The target was the YdhG-like domain-containing protein from Actinomycetes.

Target sequence: MTMNRNSEVDAFMETVGHPQKEAVEYLRAVILEAEPELTEQVKWNAPSFCRDGTDRITFQLKSRDVQLIFHRGVAVKDDAATFSFEDPSGLLKWRTADRGLVTFKDLDDIKAHEEAFVGLVGRWVRA

Starting nanobody, numbered sequentially along the chain: DVQLQASGGGSVQAGGSLRLSCVASQNTSSLFAMGWYRQVPGSQRERVALIVGAITGYAGSVEGRFTISRDNAKNSIYLQMNNLKPEDSAVYYCRALLRPLYWGQGTQVTVSS

Predicted complex (target, then binder):
């Protein structure tokens, strides 16, 4: 079984009022299809994708843009200052040494960068 | 959980067209995300088309030539394949993306030069 669908996330998304909800759901489907080892849950009032018990990628739904936070969970990591990750796509905009933001303006923007984004996701969740 | 049956494959000369059909055992309006995949023996499955709600997406190699559509009244999705090329030859599968994995039997498409 390679699909990690969670019915609680489905139910949460039915209640979401985001102006680009379909684009959020498109990207959710793309992430889960590309990385079958990820699981999903609702955290911080958004869909969040987990690997090995740690949330790694979480939607940010407070912006009208489609945004994802790439991170290493809730706890401040002792090695945050030495963490290194290379993003040749340029999609990831760093907020801290180990936390970054990916922003898409709309669905056309997602489609234009989908291949690069999927590559970024795969490299990130293994880092 | 959900069973999907692909059909409509066959042999066609390059430049020709085929329309694949996929019938679901459940109401497709509840499936939300569905897709078409293809596989050549010895290779990994490749997604060629995706439909999420009303939104469609395509692999670059088929964009402009293939069209995915959904008919919820018939619990079906379709793949219209135009201007077929020999490299489109593969077994084609349909799938509900946010459901447990089930590949089932695919439908063979063979495009001759």
């Amino acid at each position: 079984m390679t699909m990690n669908r969670n019915s609680e996330v489905d139910a949460f998304m039915e209640t979401v009022g985001h102006p680009q909800k379909e684009a959020v759901e498109y990207l959710r489907a793309v992430i889960l299809e590309a990385e079958p080892e990820l699981t999903e849950q609702v955290k911080w009032n958004a869909p969040s994708f987990c690997r090995d018990g740690t949330d790694r990628i979480t939607f940010q739904l407070k912006s009208r843009d489609v945004q994802l936070i790439f991170h290493r969970g809730v706890a401040v990591k002792d090695d945050a200052a030495t963490f290194s990750f290379e993003d040749p796509s340029g999609l990831l905009k760093w907020r801290t040494a180990d936390r970054g933001l990916v922003t898409f303006k709309d669905l056309d923007d997602i489609k234009a960068h989908e291949e690069a984004f999927v590559g970024l996701v795969g490299r990130w969740v293994r880092a | 959980d959900v069973q999907l049956q692909a059909s409509g494959g066959g042999s066609v000369q390059a430049g020709g067209s085929l329309r694949l059909s996929c019938v679901a055992s459940q109401n497709t309006s509840s499936l939300f995300a569905m897709g078409w995949y293809r596989q050549v023996p010895g290779s990994q499955r490749e997604r060629v088309a995706l439909i999420v709600g009303a939104i469609t997406g395509y692999a670059g190699s088929v964009e402009g030539r293939f069209t995915i559509s959904r008919d919820n009244a018939k619990n079906s999705i379709y793949l219209q394949m135009n201007n077929l090329k020999p490299e489109d030859s593969a077994v084609y599968y349909c799938r509900a993306l946010l459901r447990p994995l089930y590949w089932g039997q695919g439908t063979q498409v063979t495009v001759s030069s």

All structures and verdicts here came from computation, not from measured binding.

## Candidate 1: R95Y

R95Y gave what was likely a far better binder than the starting design. In the binder's CDR3, Arg95 had only grazed target Met3 and Glu33, whereas tyrosine rested against Glu33. The pose shifted too: binder Phe32 reached target Arg28 and Ala29, and binder Leu50 reached Ala29, while Leu98 lost its packing there and at Arg5. The gain may have owed more to this reseating on the target helix than to the ring itself. This became the reference.

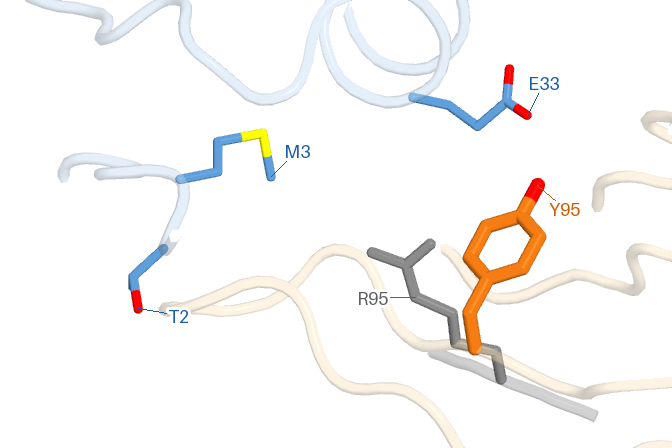
R95Y near target Thr2, Met3 and Glu33, with the old side chain in gray, the new one in orange and target residues in blue. The close-ups each come from a single predicted structure, whose polar contacts are dashed; the description keeps to bonds found in a majority of the models.

## Candidate 2: F32W/I55Y/R99K

F32W/I55Y/R99K appeared highly detrimental to predicted binding. Phe32 in CDR1 had lain against target Glu25, Arg28 and Ala29, and Ile55 in CDR2 against Glu22, Tyr26 and Leu107. Arg99 in CDR3 had no lasting partner. The variant could not be placed reliably, perhaps because two fitted side chains grew bulkier at once.

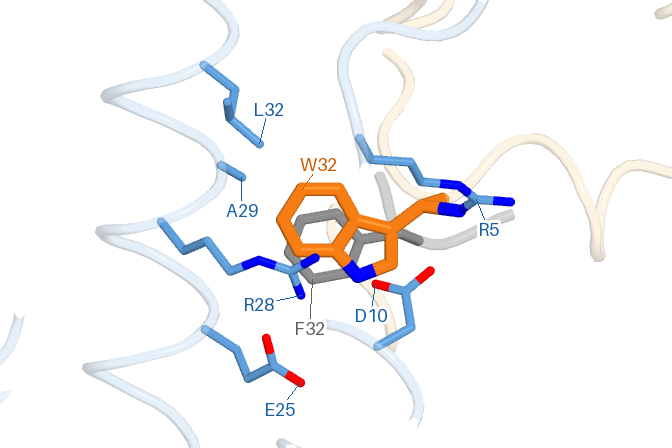
F32W beside target Glu25, Arg28, Ala29 and Leu32.

## Candidate 3: R99Y/P100G

With R99Y/P100G, the binder was predicted to hold the target less tightly. Neither CDR3 position had made steady contact before. Tyr99 now met target Met3, Arg5 and Ser7, while Gly100 skimmed the N-terminus. However, binder Arg47, Leu50 and Val52 each lost a helix contact, which may have outweighed the additions.

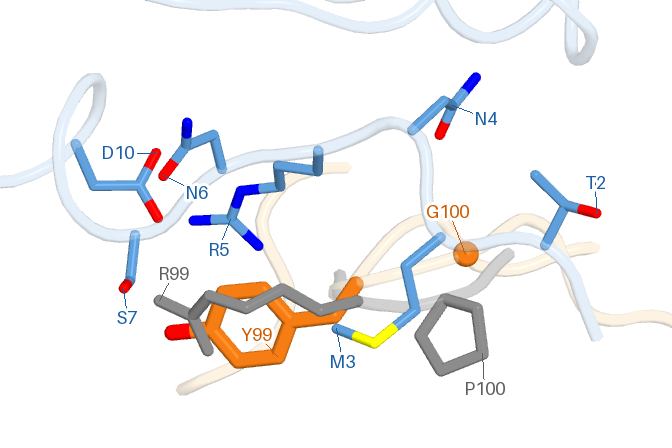
R99Y/P100G along target residues Thr2 to Ser7.

## Candidate 4: L50T

L50T likely made a far poorer binder than the reference. Leu50 in CDR2 had covered target Ala29 and Val30, and with threonine no dependable pose emerged. A shorter, more polar side chain probably served this small hydrophobic patch badly.

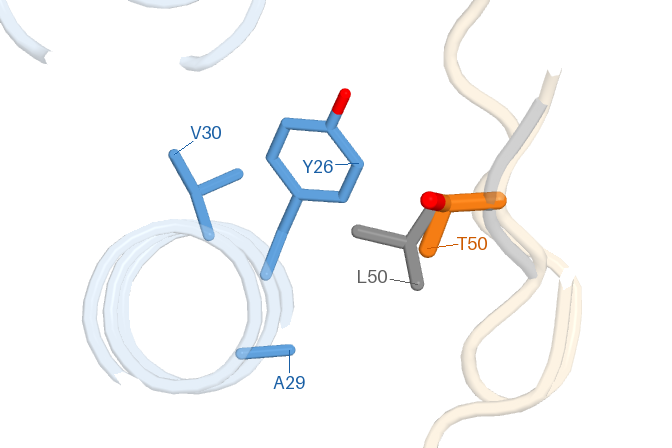
L50T, laid onto the earlier pose, near target Tyr26, Ala29 and Val30.

## Candidate 5: V52Y/L98D/R99Y

V52Y/L98D/R99Y appeared very harmful to modelled binding. In CDR2, Tyr52 kept valine's contacts with target Glu25 and Tyr26 but lost Ala29. Two previously unengaged CDR3 positions found partners: Asp98 formed a salt bridge with target Arg5, and Tyr99 touched Arg5 through Ser7 and hydrogen-bonded to Asp10. These mostly favorable-looking contacts did not explain the drop.

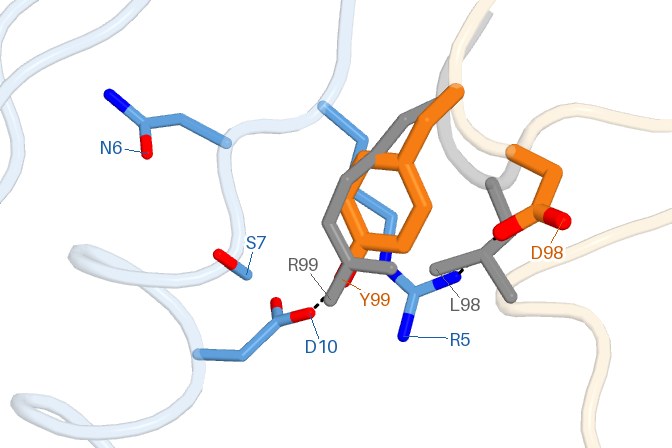
R99Y and L98D near target Arg5, Asn6, Ser7 and Asp10.

## Candidate 6: Y95N

With Y95N, the binder was expected to bind about as tightly as the reference. Asparagine gave up tyrosine's contact with target Glu33, and binder Leu50 slipped off Ala29 and Val30. That these losses cost so little suggested the ring was not essential. Tyr95 stayed.

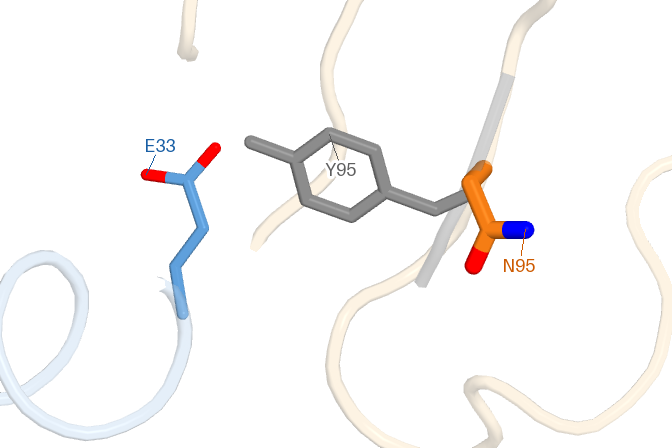
Y95N opposite target Glu33.

## Candidate 7: Y95D/R99S

Y95D/R99S likely produced a much poorer binder, and its position on the target was uncertain. Binder Arg99 had no steady contact to lose, but aspartate at 95 put a negative charge where tyrosine had met target Glu33. Since the similarly sized, neutral asparagine was tolerated, repulsion was a plausible cause, though the second edit could not be excluded.

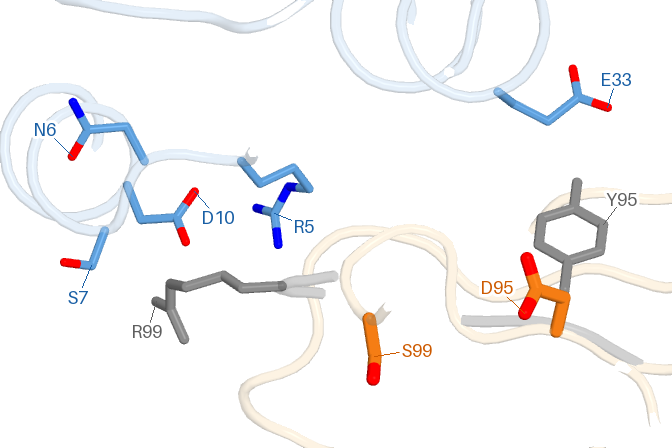
R99S and Y95D, laid onto the earlier pose, near target Arg5, Asp10 and Glu33.

## Candidate 8: R99F

R99F appeared detrimental to computed binding. Phenylalanine touched target Thr39, where arginine had held no steady contact, so the contacts alone did not account for the decline. As in both tyrosine candidates, a ring at 99 found a partner without improving the design.

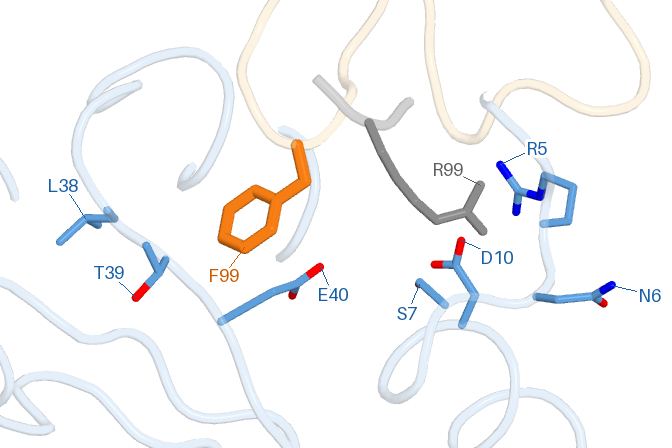
R99F near target Arg5, Asp10, Leu38, Thr39 and Glu40.

## Candidate 9: L31I/R99N/P100A

With L31I/R99N/P100A, the binder was predicted to bind more tightly. Position 31 in CDR1 stayed clear of the target, but CDR3 engaged the target's N-terminal loop. Asn99 formed backbone-to-backbone hydrogen bonds with Asn4 and Arg5, Ala100 touched Met1, and binder Leu97 and Leu98 also reached Arg5, although a few helix contacts lapsed.

Removing proline frees a backbone NH and relaxes a loop's geometry, which may have helped the two chains pair. No edit could be credited alone, and all three entered the reference.

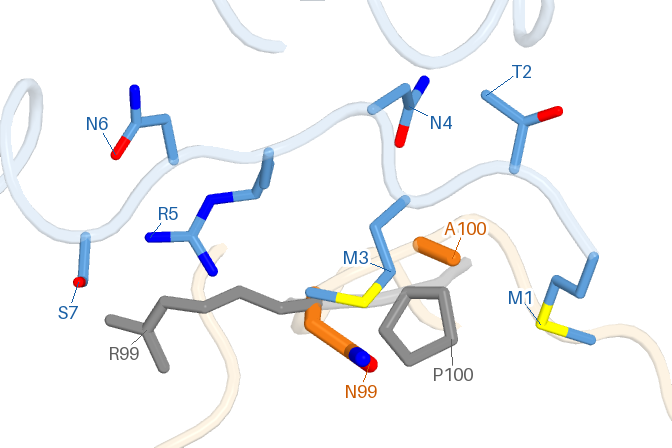
R99N/P100A alongside target residues Met1 to Ser7.

## Candidate 10: L50F/L97R/L98F

L50F/L97R/L98F was likely far poorer at binding than the new reference, and it had no trustworthy pose. Binder Leu50 had touched target Tyr26, Leu97 had nestled against Arg5, Ala29 and Leu32, and Leu98 had bonded to Arg5 through its backbone. Crowding at 50, or a positive charge at 97 beside target Arg5, may have been responsible.

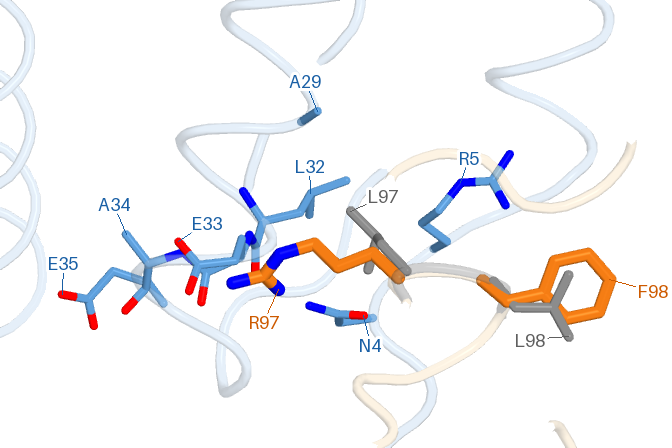
L97R/L98F, laid onto the earlier pose, near target Arg5, Ala29, Leu32 and Glu33.

## Candidate 11: I55F/Y95H/L97Y

I55F/Y95H/L97Y appeared to damage predicted binding severely. It altered binder Ile55 beside target Tyr26 and Leu107, Tyr95 beside Glu33, and Leu97 beside Ala29 and Leu32. The complex could not be modelled with confidence, possibly because rigid rings fitted poorly where two aliphatic side chains had been.

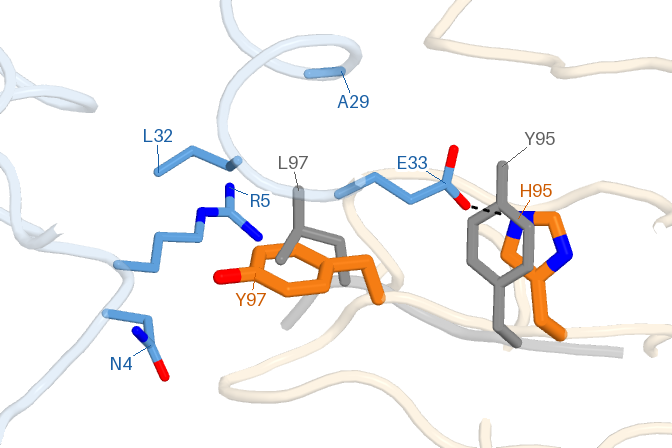
L97Y and Y95H near target Arg5, Ala29, Leu32 and Glu33.

## Candidate 12: V52T/L101P/Y102H

With V52T/L101P/Y102H, the binder was expected to bind far less tightly. Thr52 kept valine's contacts with target Tyr26 and Ala29, but binder Leu50 lost Tyr26. In CDR3, Pro101 brushed even less of the target than leucine had, and His102 lost tyrosine's contact with Met1. Proline may have distorted the loop, though these modest changes left the large drop partly unexplained.

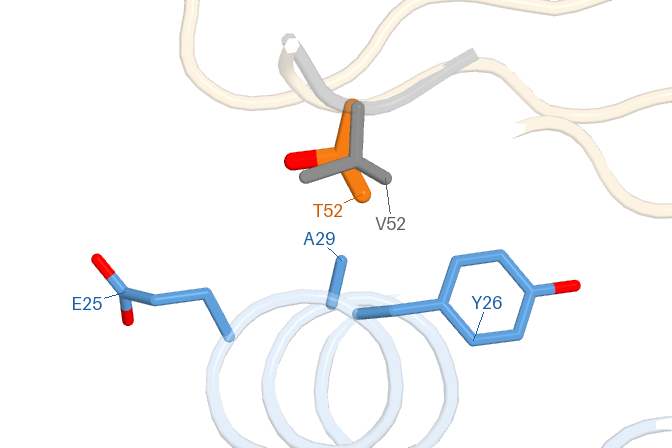
V52T facing target Glu25, Tyr26 and Ala29.

## Candidate 13: L97M/A100Q

L97M/A100Q was likely on par with the reference as a binder. Met97 kept target Arg5 and traded Ala29 and Leu32 for Met3 and Glu33. Gln100 lost Met1 and only brushed Thr2 and Met3. Flexible, nonpolar methionine seemed an adequate stand-in for leucine, but neither edit was kept.

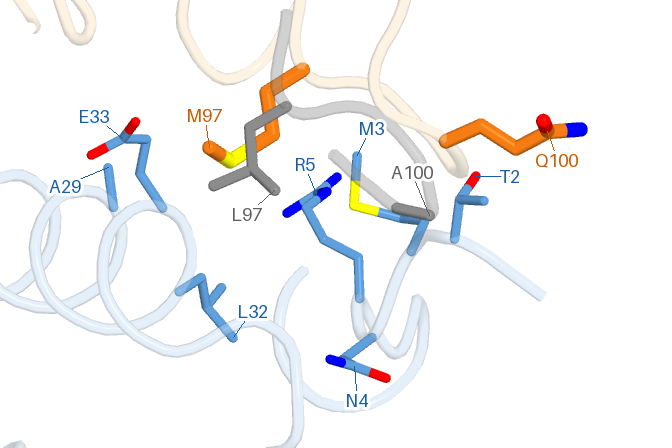
L97M/A100Q near target Thr2, Met3, Arg5, Leu32 and Glu33.

## Candidate 14: F32L

F32L appeared inconsequential for modelled binding. Leucine retained target Arg5 and Ala29 but no longer reached Glu25 or Arg28, while binder Ser30 gained a backbone hydrogen bond to Arg5. A smaller hydrophobic side chain apparently sufficed. The reference kept Phe32.

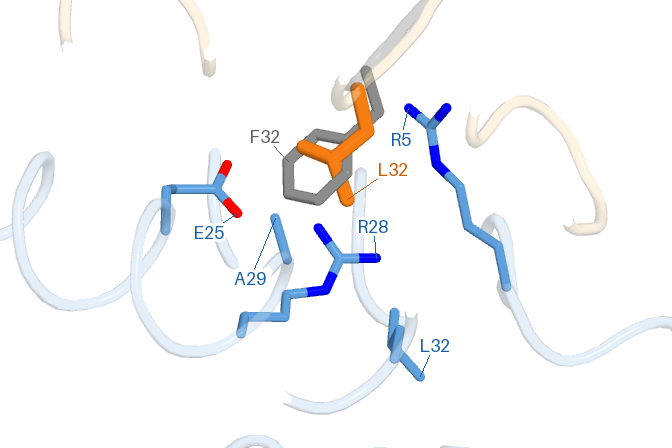
F32L beside target Arg5, Glu25, Arg28 and Ala29.

## Candidate 15: M34L/L98Y/L101D

With M34L/L98Y/L101D, the binder was predicted to bind much more weakly, with no reliable placement. Met34 in CDR1 had no steady target contact, Leu98 had bonded to target Arg5 through its backbone, and Leu101 had lightly touched Glu33 and its surroundings. Aspartate near that glutamate was one suspect. Another was position 34, which usually points into a nanobody's core.

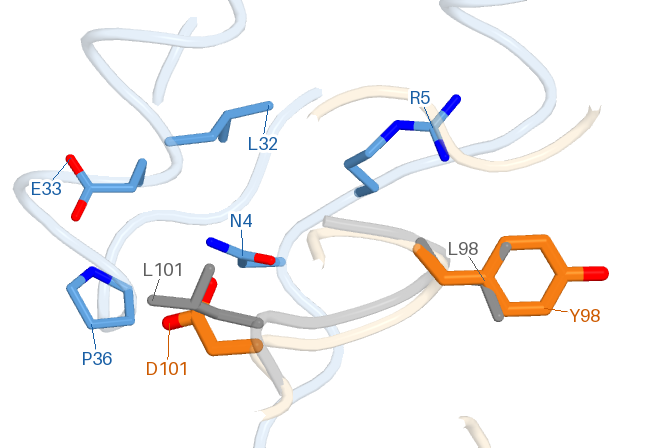
L101D and L98Y, laid onto the earlier pose, near target Asn4, Arg5, Glu33 and Pro36.

## Candidate 16: Y95R/L98Y

Y95R/L98Y likely gave a far better binder than the reference. Where tyrosine had simply leaned on target Glu33, Arg95 formed a salt bridge with it and a hydrogen bond to its backbone. Tyr98 preserved the backbone bond to target Arg5. Binder Ser30 also bonded to Arg5, Leu50 reached Glu33, and Asn99 reached Met3.

Replacing this same arginine had helped greatly at the outset, so the remodelled CDR3 may have been what positioned it to pair with Glu33. Its share could not be separated from that of Tyr98, and both were carried forward.

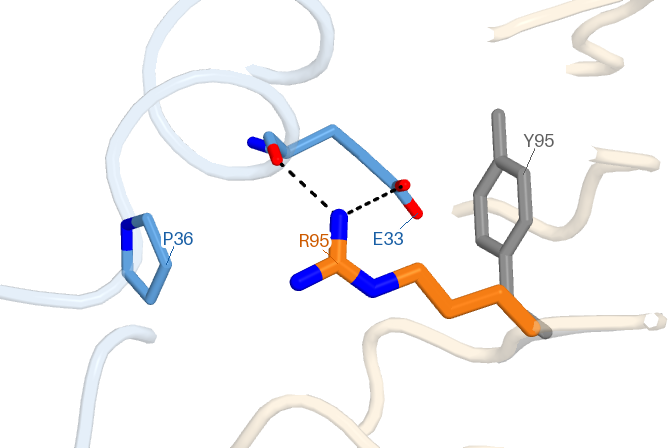
Y95R near target Glu33 and Pro36.

## Candidate 17: L50I/I55H/L101N

L50I/I55H/L101N appeared unfavorable for predicted binding. Ile50 kept target Val30 and Glu33 but lost Tyr26. His55 hydrogen-bonded to Glu22 while still touching Tyr26 and Leu107. Asn101 bonded to the backbone of target Leu32 but gave up leucine's backbone bond to Asn4 and its packing against Asn4 and Glu33. The new polar bonds apparently did not repay these losses.

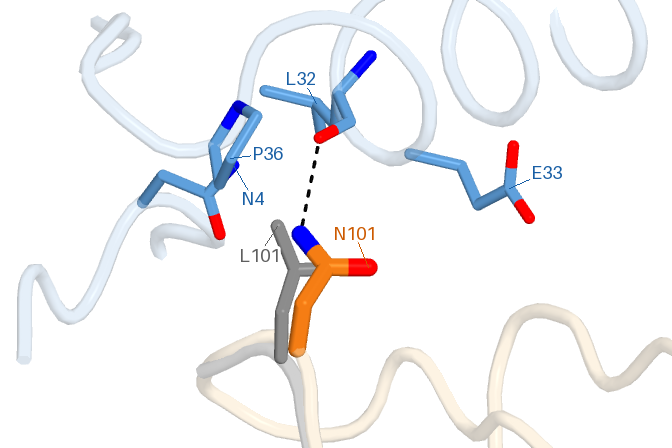
L101N among target Asn4, Leu32, Glu33 and Pro36.

## What the predictions favored

Candidate 16 was the best overall, with a confidently modelled interface and far better predicted binding than the start. Position 95 had returned to arginine, leaving the net edits L31I/L98Y/R99N/P100A.

Final sequence: DVQLQASGGGSVQAGGSLRLSCVASQNTSSIFAMGWYRQVPGSQRERVALIVGAITGYAGSVEGRFTISRDNAKNSIYLQMNNLKPEDSAVYYCRALYNALYWGQGTQVTVSS

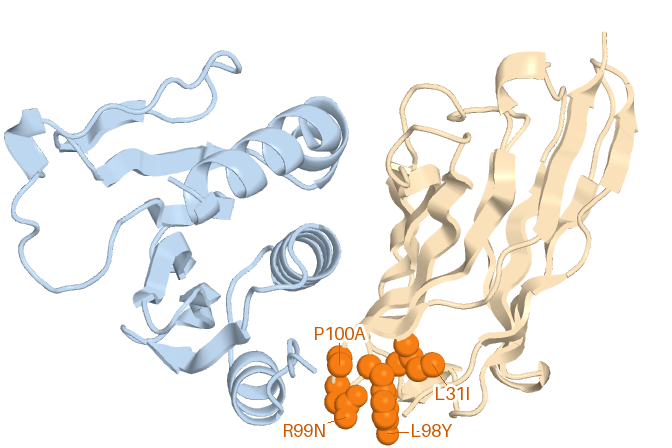
The final complex, with the target in pale blue, the binder in pale orange and side chains that differ from the start as orange spheres.

Along the target helix from Glu22 to Glu33, the predictions favored moderately sized hydrophobic side chains on the binder: leucine at 50, valine at 52, isoleucine at 55, phenylalanine or leucine at 32, and leucine or methionine at 97. Polar contacts completed the interface. Binder Arg95 and framework Tyr37 bonded to target Glu33, framework Arg47 paired with Glu114, and the Thr56 backbone bonded to Lys111.

At the target's N-terminal loop, they favored backbone hydrogen bonds from binder Ser30, Tyr98, Asn99 and Leu101 to Asn4 and Arg5, with Ala100 and Tyr102 against Met1. Arginine at 95 was favored only with this CDR3 in place.

The clearest things to avoid, each tested alone, were threonine at 50 and phenylalanine at 99. Rings at 50, 52, 55 or 97, tryptophan at 32, proline at 101, and aspartate at 95, 98 or 101 also appeared only in poorer candidates, but always alongside other edits, so the predictions counted against them less firmly.